User: How does a binder cover a surface where oily aromatic rings lie among acids, amides and serines, without stranding polar groups away from water? That is the problem at this site of helices and loops on an alpha/beta hydrolase family protein from Providencia. The binder is a nanobody, numbered sequentially along its chain.

The target sequence is: MSKDSPLERANNYVAVLKQLKNDYQHIVLLGGSEGALVTNLIVAQENFITASVALNVGGQYFINDVLYSIENNTPKEEIANSKEGFEQFAEAVKQKQLNNDQFVSGHGSKWWYEMLTIDNLKLIQSVKTPHLVIQTMADTNVDAHGTDNMMKQVRNTHVSYRSYQDLDHYFKDKDGQLHTEQIVTDIQHWYQTVTK

The starting nanobody is: QVQLQESGGGLVEAGGSLRLSCLGSGLIFRFFNMGWFRQAPGKEREFVASISRSGSSTNYADSVKGRFTISRDNAKNTVYLQMSSLKPEDTAVYYCAGFISRFVSVWGQGTQVTVSS

Co-folded model of the target and the binder:
Amino acid sequence: MSKDSPLERANNYVAVLKQLKNDYQHIVLLGGSEGALVTNLIVAQENFITASVALNVGGQYFINDVLYSIENNTPKEEIANSKEGFEQFAEAVKQKQLNNDQFVSGHGSKWWYEMLTIDNLKLIQSVKTPHLVIQTMADTNVDAHGTDNMMKQVRNTHVSYRSYQDLDHYFKDKDGQLHTEQIVTDIQHWYQTVTK
Amino acid sequence: QVQLQESGGGLVEAGGSLRLSCLGSGLIFRFFNMGWFRQAPGKEREFVASISRSGSSTNYADSVKGRFTISRDNAKNTVYLQMSSLKPEDTAVYYCAGFISRFVSVWGQGTQVTVSS
Repeated sequence: MSKDSPLERANNYVAVLKQLKNDYQHIVLLGGSEGALVTNLIVAQENFITASVALNVGGQYFINDVLYSIENNTPKEEIANSKEGFEQFAEAVKQKQLNNDQFVSGHGSKWWYEMLTIDNLKLIQSVKTPHLVIQTMADTNVDAHGTDNMMKQVRNTHVSYRSYQDLDHYFKDKDGQLHTEQIVTDIQHWYQTVTK
Repeated sequence: QVQLQESGGGLVEAGGSLRLSCLGSGLIFRFFNMGWFRQAPGKEREFVASISRSGSSTNYADSVKGRFTISRDNAKNTVYLQMSSLKPEDTAVYYCAGFISRFVSVWGQGTQVTVSS
């Protein structure tokens, strides 16, 4: 059984969580990066989760996060070629041209198809339980400003959004100092507010 | 599971020539820049040569300029490294790679090149 699929990963967690919900009054999910997308997939389809937190998932479509990463992490003279190459690769994947035995960056065709076709805004808008989206704004792995713009479109009252202006993808400031204790404190305060 | 397959390595005398080949899938060759890297024992992997997706642009490490030529044949899904005027310091495992960016890539298993003095 392949585990290289965000949707299969989410479905496997749901199966485990359904076994656990009879033993626990409260279940809280927290996920970062790809794990944040998996968290969104779970809570978009299940409403027995008490609360959930998605950290640095990126914007509405994964392709825009990759193009942003190319722009910020690729030599200037190579950016246009790399973006065009990825755009054409992404279109080929959506047309099912990546075979099941082909792997790019260690990921197979199912992972690439799902990542490139999932609409994260649609997931966030369908959540029916308290959900906190966190985005660090110095993040160069995802399009943090695209996330800001996406969150302005969210009309779901279950969803809260918090951004951190000076932290990177891994919650470090410009001096390399890790700010995870403050992030955890802020999450705990939010949780107490939404579950009183 | 082999995405890129190198061939053409072997033992060659100093001053000699060798041509490496790397066969991949058509999907990789349609969208990926291709390159060669090498790793000598106890050393870090180093860049050797690259060629753009279309074949219109090539880059070489200073240590191989004028001696090595990279080319690609997209109809055959193959990239080549023609090595001439080989030196003992060219001895290494040579890796073929396809890449869109540093973080979107595929790698071959490598082929040994040994240059005797």

Reply: Every structure and binding outcome here is a computer prediction, not a measurement. Each candidate is compared with the parent sequence, meaning the best design so far.

User: Does swapping the binder's isoleucine 100 to lysine, in CDR3, make it bind more tightly or more loosely?

Reply: Far more loosely, by prediction, so the parent stays. Ile100 rests against the target's Ser82 and Phe86, with a backbone hydrogen bond to Ser82. With lysine, no reliable binding arrangement emerges, probably because a charge is costly to bury beside an aromatic ring.

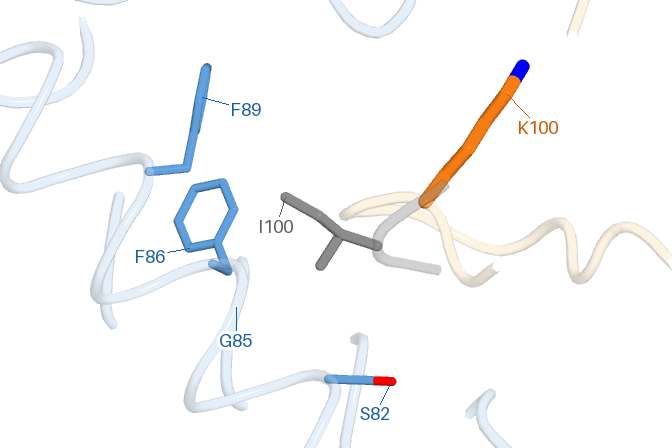
Isoleucine 100 to lysine, with the old side chain gray, the new one orange, and target Ser82, Gly85, Phe86 and Phe89 blue. Each close-up shows one of several predicted models, with close polar atoms joined by dashes; some don't hold up in repeat predictions, and the text doesn't count them.

User: Take leucine 27 to glycine, arginine 30 to methionine, phenylalanine 32 to tryptophan and valine 106 to isoleucine. Do they help or harm?

Reply: They are predicted to harm binding greatly, and are dropped. In the parent, CDR1's Leu27 and Phe32 cover the target's Phe89, Leu98 and Val104, Arg30 grazes target Gln97, and CDR3's Val106 also meets target Val104. The candidate has no convincing placement. Glycine may leave a gap and tryptophan may crowd, but neither is tested alone.

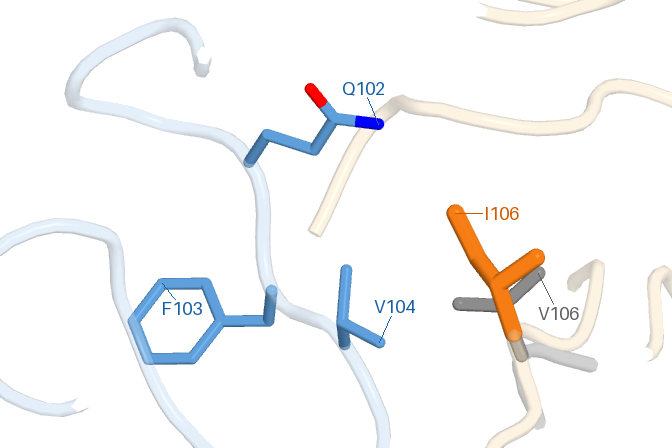
Valine 106 to isoleucine, beside target Gln102, Phe103 and Val104.

User: Up, down or flat for phenylalanine 31 to tryptophan?

Reply: Sharply down in the prediction, so Phe31 stays. This CDR1 ring lies along the target's helix at Gln88, Phe89 and Ala92. Tryptophan leaves the complex uncertain, which suggests that its double ring is too bulky or wrongly shaped for the spot.

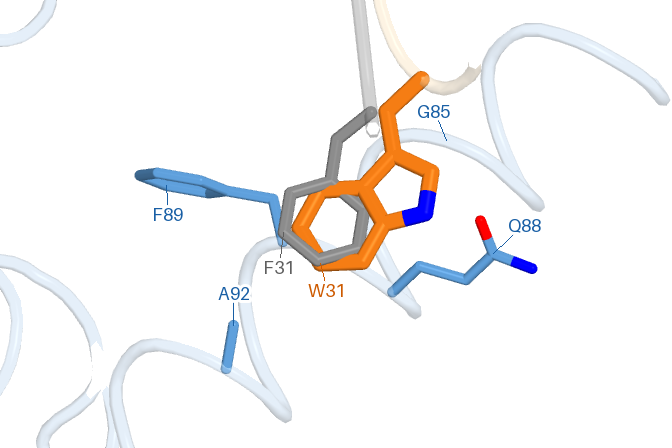
Phenylalanine 31 to tryptophan, near target Gly85, Gln88, Phe89 and Ala92.

User: What happens to affinity with serine 105 to tyrosine?

Reply: Predicted affinity rises greatly, and this becomes the parent sequence. The backbone of this CDR3 residue hydrogen bonds to the target's Ser105, which happens to share its number. Tyrosine keeps that bonding and adds side-chain contact with the same serine. The ring may shelter the bonds or favor an extended backbone, though the new contact alone hardly explains so large a gain.

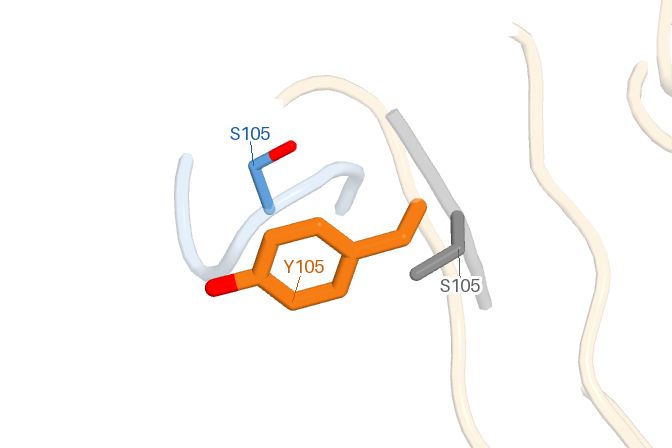
Serine 105 to tyrosine on the binder, next to the target's Ser105.

User: Do leucine 27 to alanine, phenylalanine 31 to glutamine, asparagine 33 to lysine and valine 104 to asparagine improve or spoil binding?

Reply: They spoil predicted binding badly, and none is kept. The parent's Leu27 touches target Leu98, Phe31 covers the helix around target Phe89, and Asn33 hydrogen bonds to target Asn81. Its Val104, in CDR3, nestles against target Phe86 and Trp112. No dependable complex forms after the swaps, plausibly because so much nonpolar surface disappears at once.

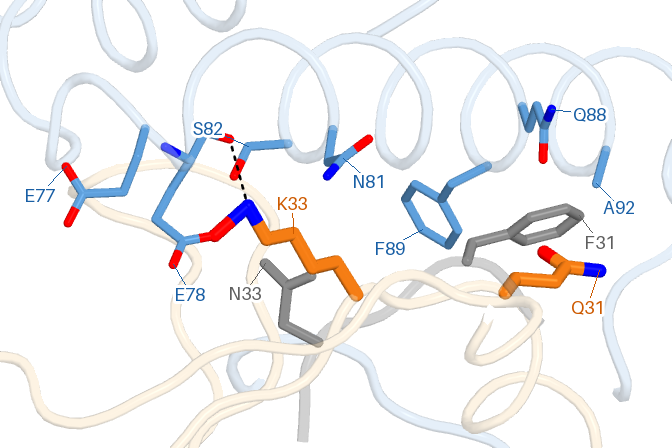
Phenylalanine 31 to glutamine and asparagine 33 to lysine, with target residues including Glu78, Asn81, Gln88 and Phe89.

User: With phenylalanine 31 to asparagine, serine 56 to glycine, phenylalanine 99 to leucine and tyrosine 105 to aspartate, does the binder hold on any differently?

Reply: Yes, its modelled hold weakens, so the parent stands. Asn31 still meets the target's Gln88 and Phe89 but trades Ala92 for Gly85. Asp105 keeps the backbone bonding to target Ser105, with a hydrogen bond replacing the ring contact. Binder positions 56 and 99 make no lasting contact either way. Losing the aromatic rings may be the cost, but the blame cannot be divided.

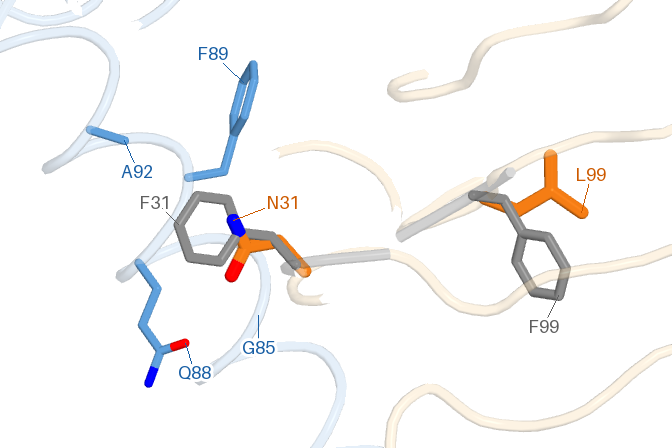
Phenylalanine 31 to asparagine and phenylalanine 99 to leucine, with target Gly85, Gln88, Phe89 and Ala92.

User: Is binding tighter or looser with phenylalanine 31 to tyrosine, serine 52 to valine, isoleucine 100 to phenylalanine and valine 104 to isoleucine?

Reply: Tighter, as computed, and all four swaps enter the parent sequence. Tyr31 keeps the old ring's contacts and adds target Gly85. In CDR2, Val52 leans on target Glu78 and Asn81, where serine only brushed Asn81. Phe100 lies over target Gly85, Phe86 and Phe89, much as isoleucine does, and Ile104 reaches target Val66 as well as Phe86 and Trp112.

The polar network shifts too. The binder's Ser50 now bonds to target Glu78, and its Ser54 replaces Asn33 and Arg53 as the hydrogen-bond partner of target Asn81. Fuller packing is a reasonable explanation, though no single swap earns the credit.

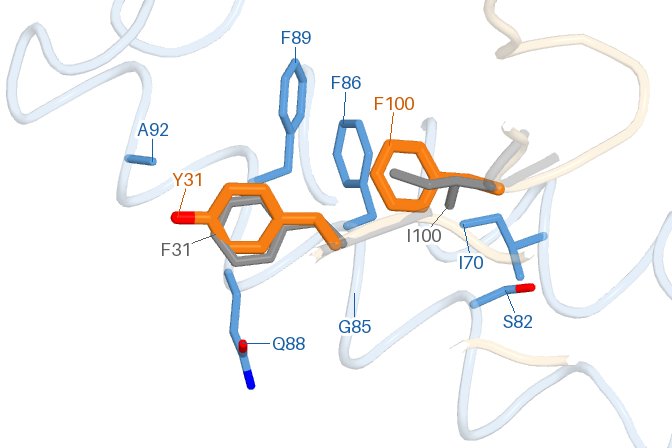
Isoleucine 100 to phenylalanine and phenylalanine 31 to tyrosine, with target residues including Gly85, Phe86, Gln88 and Phe89.

User: Does arginine 53 to leucine help or harm?

Reply: Neither, really: predicted binding is about the same, and Arg53 stays. This CDR2 arginine forms a salt bridge with target Glu84, hydrogen bonds to Gln88 and touches Gly85. Leucine gives those up and rests against target Asn81. The salt bridge may be worth little because water competes for it, or the new contact may compensate.

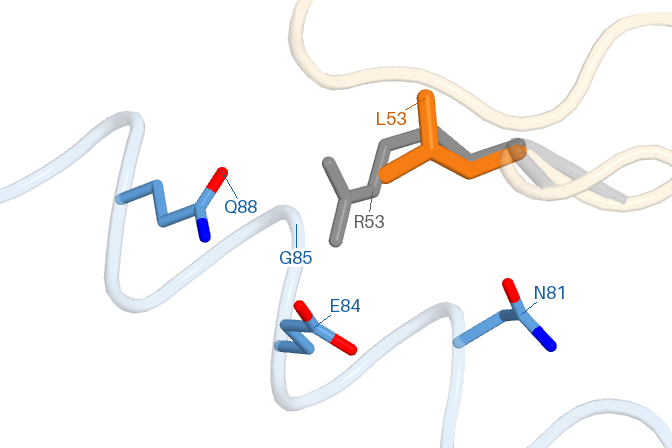
Arginine 53 to leucine, among target Asn81, Glu84, Gly85 and Gln88.

User: Up, down or flat for asparagine 59 to serine with arginine 102 to leucine?

Reply: Down, in the prediction, so both are discarded. CDR2's Asn59 only skims the target's Glu77 and Glu78, and serine skims just Glu78. The clearer change is in CDR3, where Arg102 hydrogen bonds to target Asn73 and leucine cannot. That lost bond is the likelier cause.

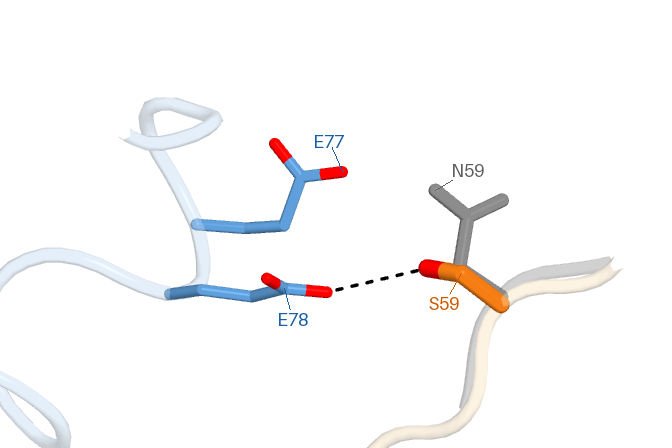
Asparagine 59 to serine, near target Glu77 and Glu78.

User: What happens to affinity with tyrosine 31 to glutamate and phenylalanine 100 to tyrosine?

Reply: Computed affinity falls steeply, and the parent is unchanged. Both of the parent's rings cover the target's Gly85 and Phe89, and the candidate finds no trustworthy placement. An acid and an extra hydroxyl probably make poor partners for this largely nonpolar patch.

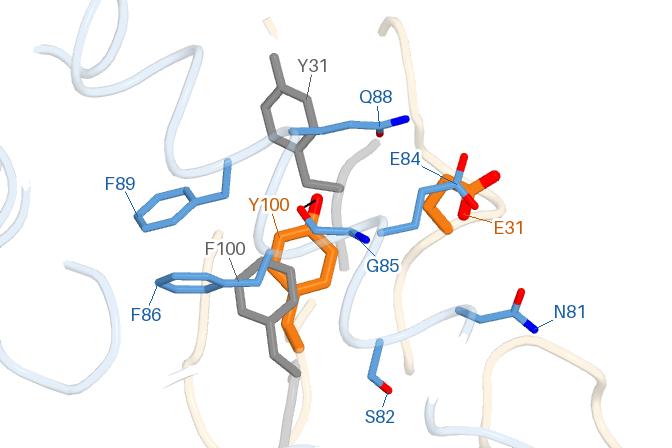
Phenylalanine 100 to tyrosine and tyrosine 31 to glutamate, with target residues including Glu84, Gly85, Phe86 and Phe89.

User: Do serine 50 to glycine and arginine 102 to phenylalanine improve or spoil binding?

Reply: They are expected to spoil it, and are left behind. Gly50 loses serine's hydrogen bond to target Glu78. Phe102 lies against target Asn73 without bonding to it, while the binder's Phe103 shifts from Asn73 to target Ser69. Packing seems a poor replacement for hydrogen bonds here, although Arg102 is again not tested alone.

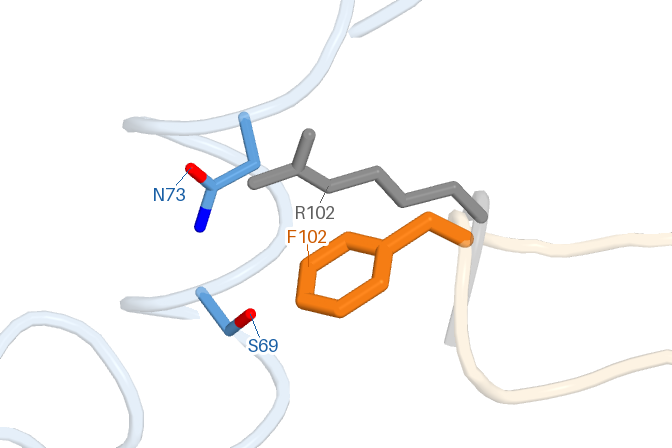
Arginine 102 to phenylalanine, beside target Ser69 and Asn73.

User: Does phenylalanine 100 to tyrosine, by itself, change the binder's hold?

Reply: Yes, the predicted hold is much weaker, so Phe100 stays. Tyrosine gains contact with target Ile70 and a hydrogen bond to the backbone of Gly85, but loses Phe89 and the backbone bond to Ser82. Elsewhere, the binder's Ser50 loses its bond to target Glu78, and Arg53 switches its hydrogen bond from target Gln88 to Asn81. Making room for the hydroxyl appears to disturb the wider interface, costing more than its new bond returns.

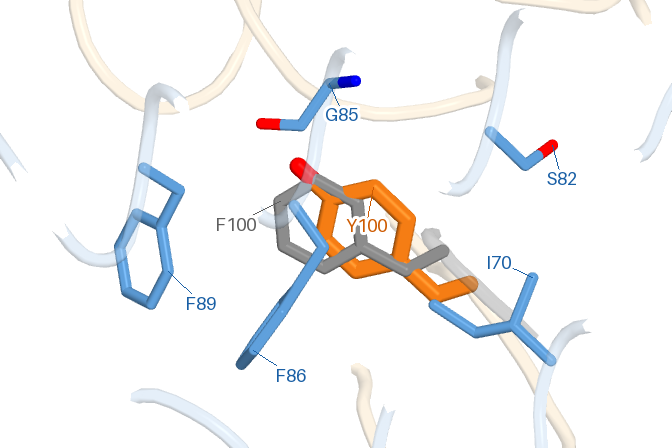
Phenylalanine 100 to tyrosine, among target Ile70, Ser82, Gly85, Phe86 and Phe89.

User: Tighter or looser with isoleucine 104 to asparagine?

Reply: Much looser in the prediction, and isoleucine is retained. Ile104 sits against the target's Val66, Phe86 and Trp112. Asparagine abandons them to hydrogen bond with target Ser105, and the binder's Phe103 loses its backbone bond to that serine. This cluster seems to need a hydrocarbon side chain, which may also hold the neighboring backbone in place.

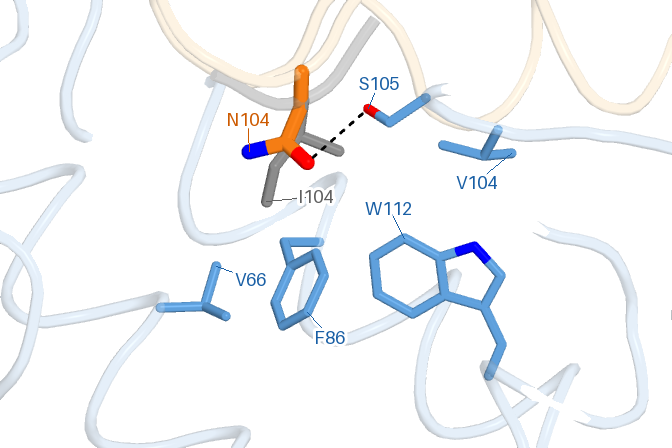
Isoleucine 104 to asparagine on the binder, with target Val66, Phe86, Val104, Ser105 and Trp112.

User: Do isoleucine 28 to threonine and phenylalanine 100 to threonine help or harm?

Reply: They harm predicted binding severely, so the parent carries on. In CDR1, either residue at 28 only grazes the target's Gln102 and Val104. Thr100 keeps the backbone bond to target Ser82 and the contact with Phe86, but no longer reaches Gly85 or Phe89. The smaller, more polar side chain probably leaves that surface underfilled.

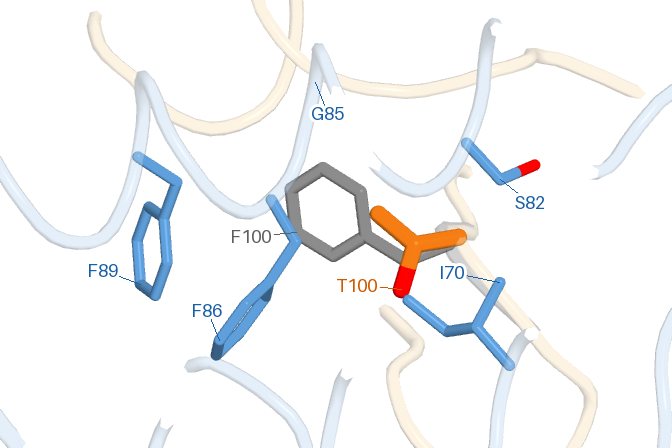
Phenylalanine 100 to threonine, with target Ile70, Ser82, Gly85, Phe86 and Phe89.

User: Up, down or flat for tyrosine 31 to arginine with phenylalanine 100 to arginine?

Reply: Far down, by prediction, and neither is adopted. The rings covering the target's helix around Gly85 and Phe89 give way to long, charged chains, and no credible complex results. Target Glu84 is nearby, but any attraction to it presumably cannot repay the lost packing and the burial of charge.

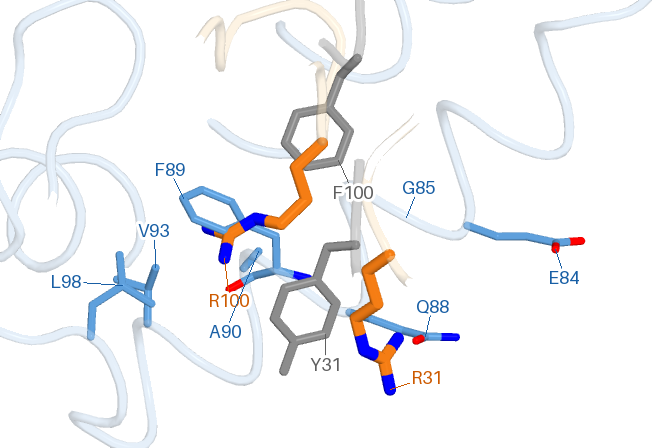
Tyrosine 31 to arginine and phenylalanine 100 to arginine, overlaid on the parent's pose near target Glu84, Gly85, Gln88 and Phe89.

User: What happens to affinity with asparagine 33 to threonine, phenylalanine 100 to lysine, phenylalanine 103 to histidine and tyrosine 105 to glutamine?

Reply: Predicted affinity drops heavily, leaving the parent in place. There, Asn33 bonds to target Ser82, Phe100 covers the helix, Phe103 touches target Asn73, and the backbones of Phe103 and Tyr105 bond to target Ser105. The candidate's position is unresolved. Lys100 is a strong suspect, given its effect alone on the starting design, but the other swaps may contribute.

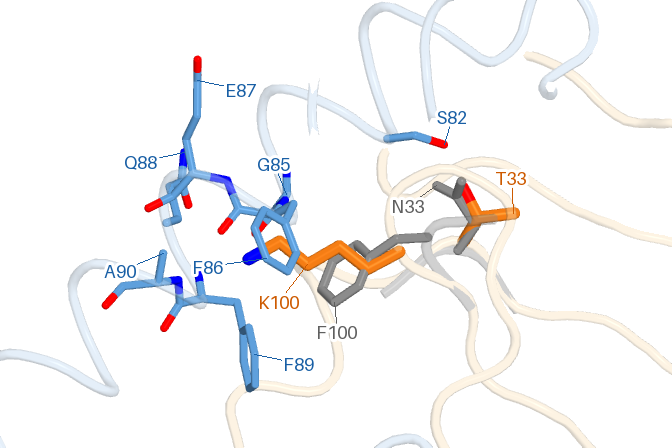
Phenylalanine 100 to lysine and asparagine 33 to threonine, overlaid on the parent's pose near target Ser82, Gly85, Phe86 and Phe89.

User: Do asparagine 33 to tryptophan, serine 50 to threonine, serine 57 to threonine and tyrosine 105 to phenylalanine improve or spoil binding?

Reply: They spoil modelled binding considerably, and are set aside. Trp33 trades the bond to target Ser82 for contact with Glu78 and a bond to Asn81. Thr50 loses the bond to target Glu78, Thr57 loses a faint touch on Glu77, and Phe105 preserves the backbone bonding. The binder's Val52 also lifts off target Glu78 and Asn81, so the bulky tryptophan may be pushing CDR2 away.

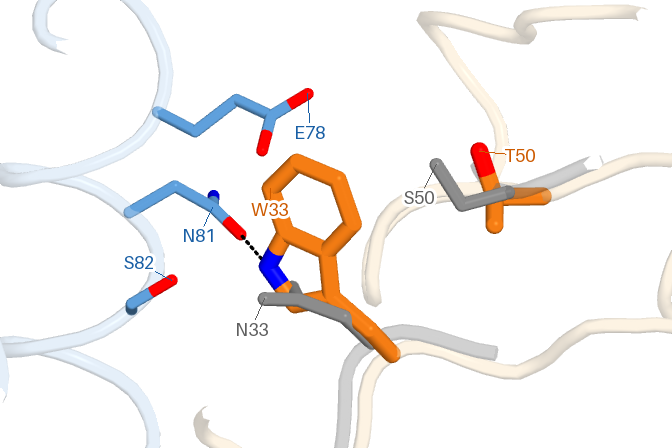
Asparagine 33 to tryptophan and serine 50 to threonine, by target Glu78, Asn81 and Ser82.

User: With phenylalanine 99 to tyrosine and valine 106 to tyrosine, does the binder hold on any differently?

Reply: Yes, it is predicted to hold on better, and both swaps join the parent sequence. CDR3's Phe99 hardly reaches the target's Glu78, whereas Tyr99 lies against it and hydrogen bonds to it. Tyr106 only brushes target Phe103 and Val104, where valine sat firmly against Val104. The binder's Phe100 also gains packing with target Ser82. A hydroxyl meeting a carboxylate is the likelier source of the gain, though the swaps are not separated.

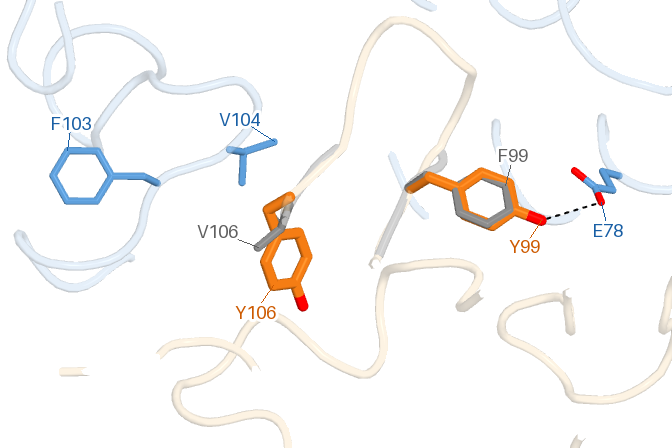
Valine 106 to tyrosine and phenylalanine 99 to tyrosine, with target Glu78, Phe103 and Val104.

User: Which design is best overall?

Reply: That candidate, which is predicted to bind far better than the start, with a confidently modelled interface. It carries Tyr31, Val52, Tyr99, Phe100, Ile104, Tyr105 and Tyr106.

Its sequence is: QVQLQESGGGLVEAGGSLRLSCLGSGLIFRYFNMGWFRQAPGKEREFVASIVRSGSSTNYADSVKGRFTISRDNAKNTVYLQMSSLKPEDTAVYYCAGYFSRFIYYWGQGTQVTVSS

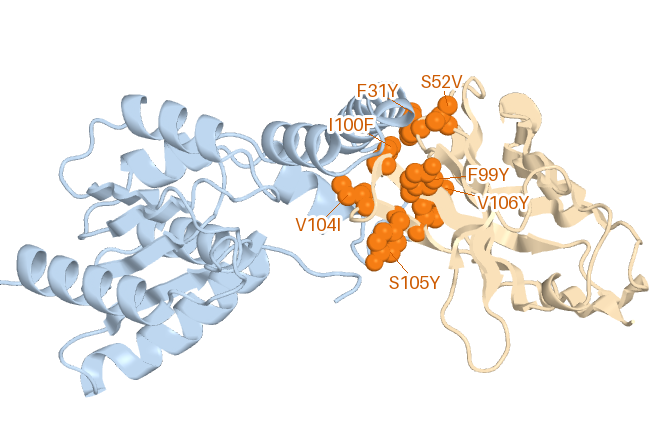
The whole final complex, with the target pale blue, the binder pale orange, and side chains that differ from the start as orange spheres.

User: What does this target want from a binder?

Reply: The predictions favor a closely fitted hydrophobic center. Binder position 100 suits phenylalanine or isoleucine, against the target's Gly85, Phe86 and Phe89. Position 31 suits tyrosine or phenylalanine along the same helix, with the binder's Ile28 and Phe32 also covering target Phe89. Position 104 suits isoleucine or valine against target Phe86 and Trp112. Beside it, the backbone at 103 and 105 bonds to target Ser105, and tyrosine at 105 is strongly favored over serine.

Around that center, the favored designs supply hydrogen-bond partners: the binder's Ser50 and Tyr99 for target Glu78, Ser54 for Asn81, Asn33 for Ser82, and Arg102 for Asn73. The evidence for these comes from grouped swaps and is less certain. The salt bridge from binder Arg53 looks replaceable.

The predictions argue against charged or small polar side chains at binder positions 31, 100 and 104, against tryptophan at 31, and against even one added hydroxyl on Phe100. They do not reward a new hydrogen bond that comes at the expense of the central packing.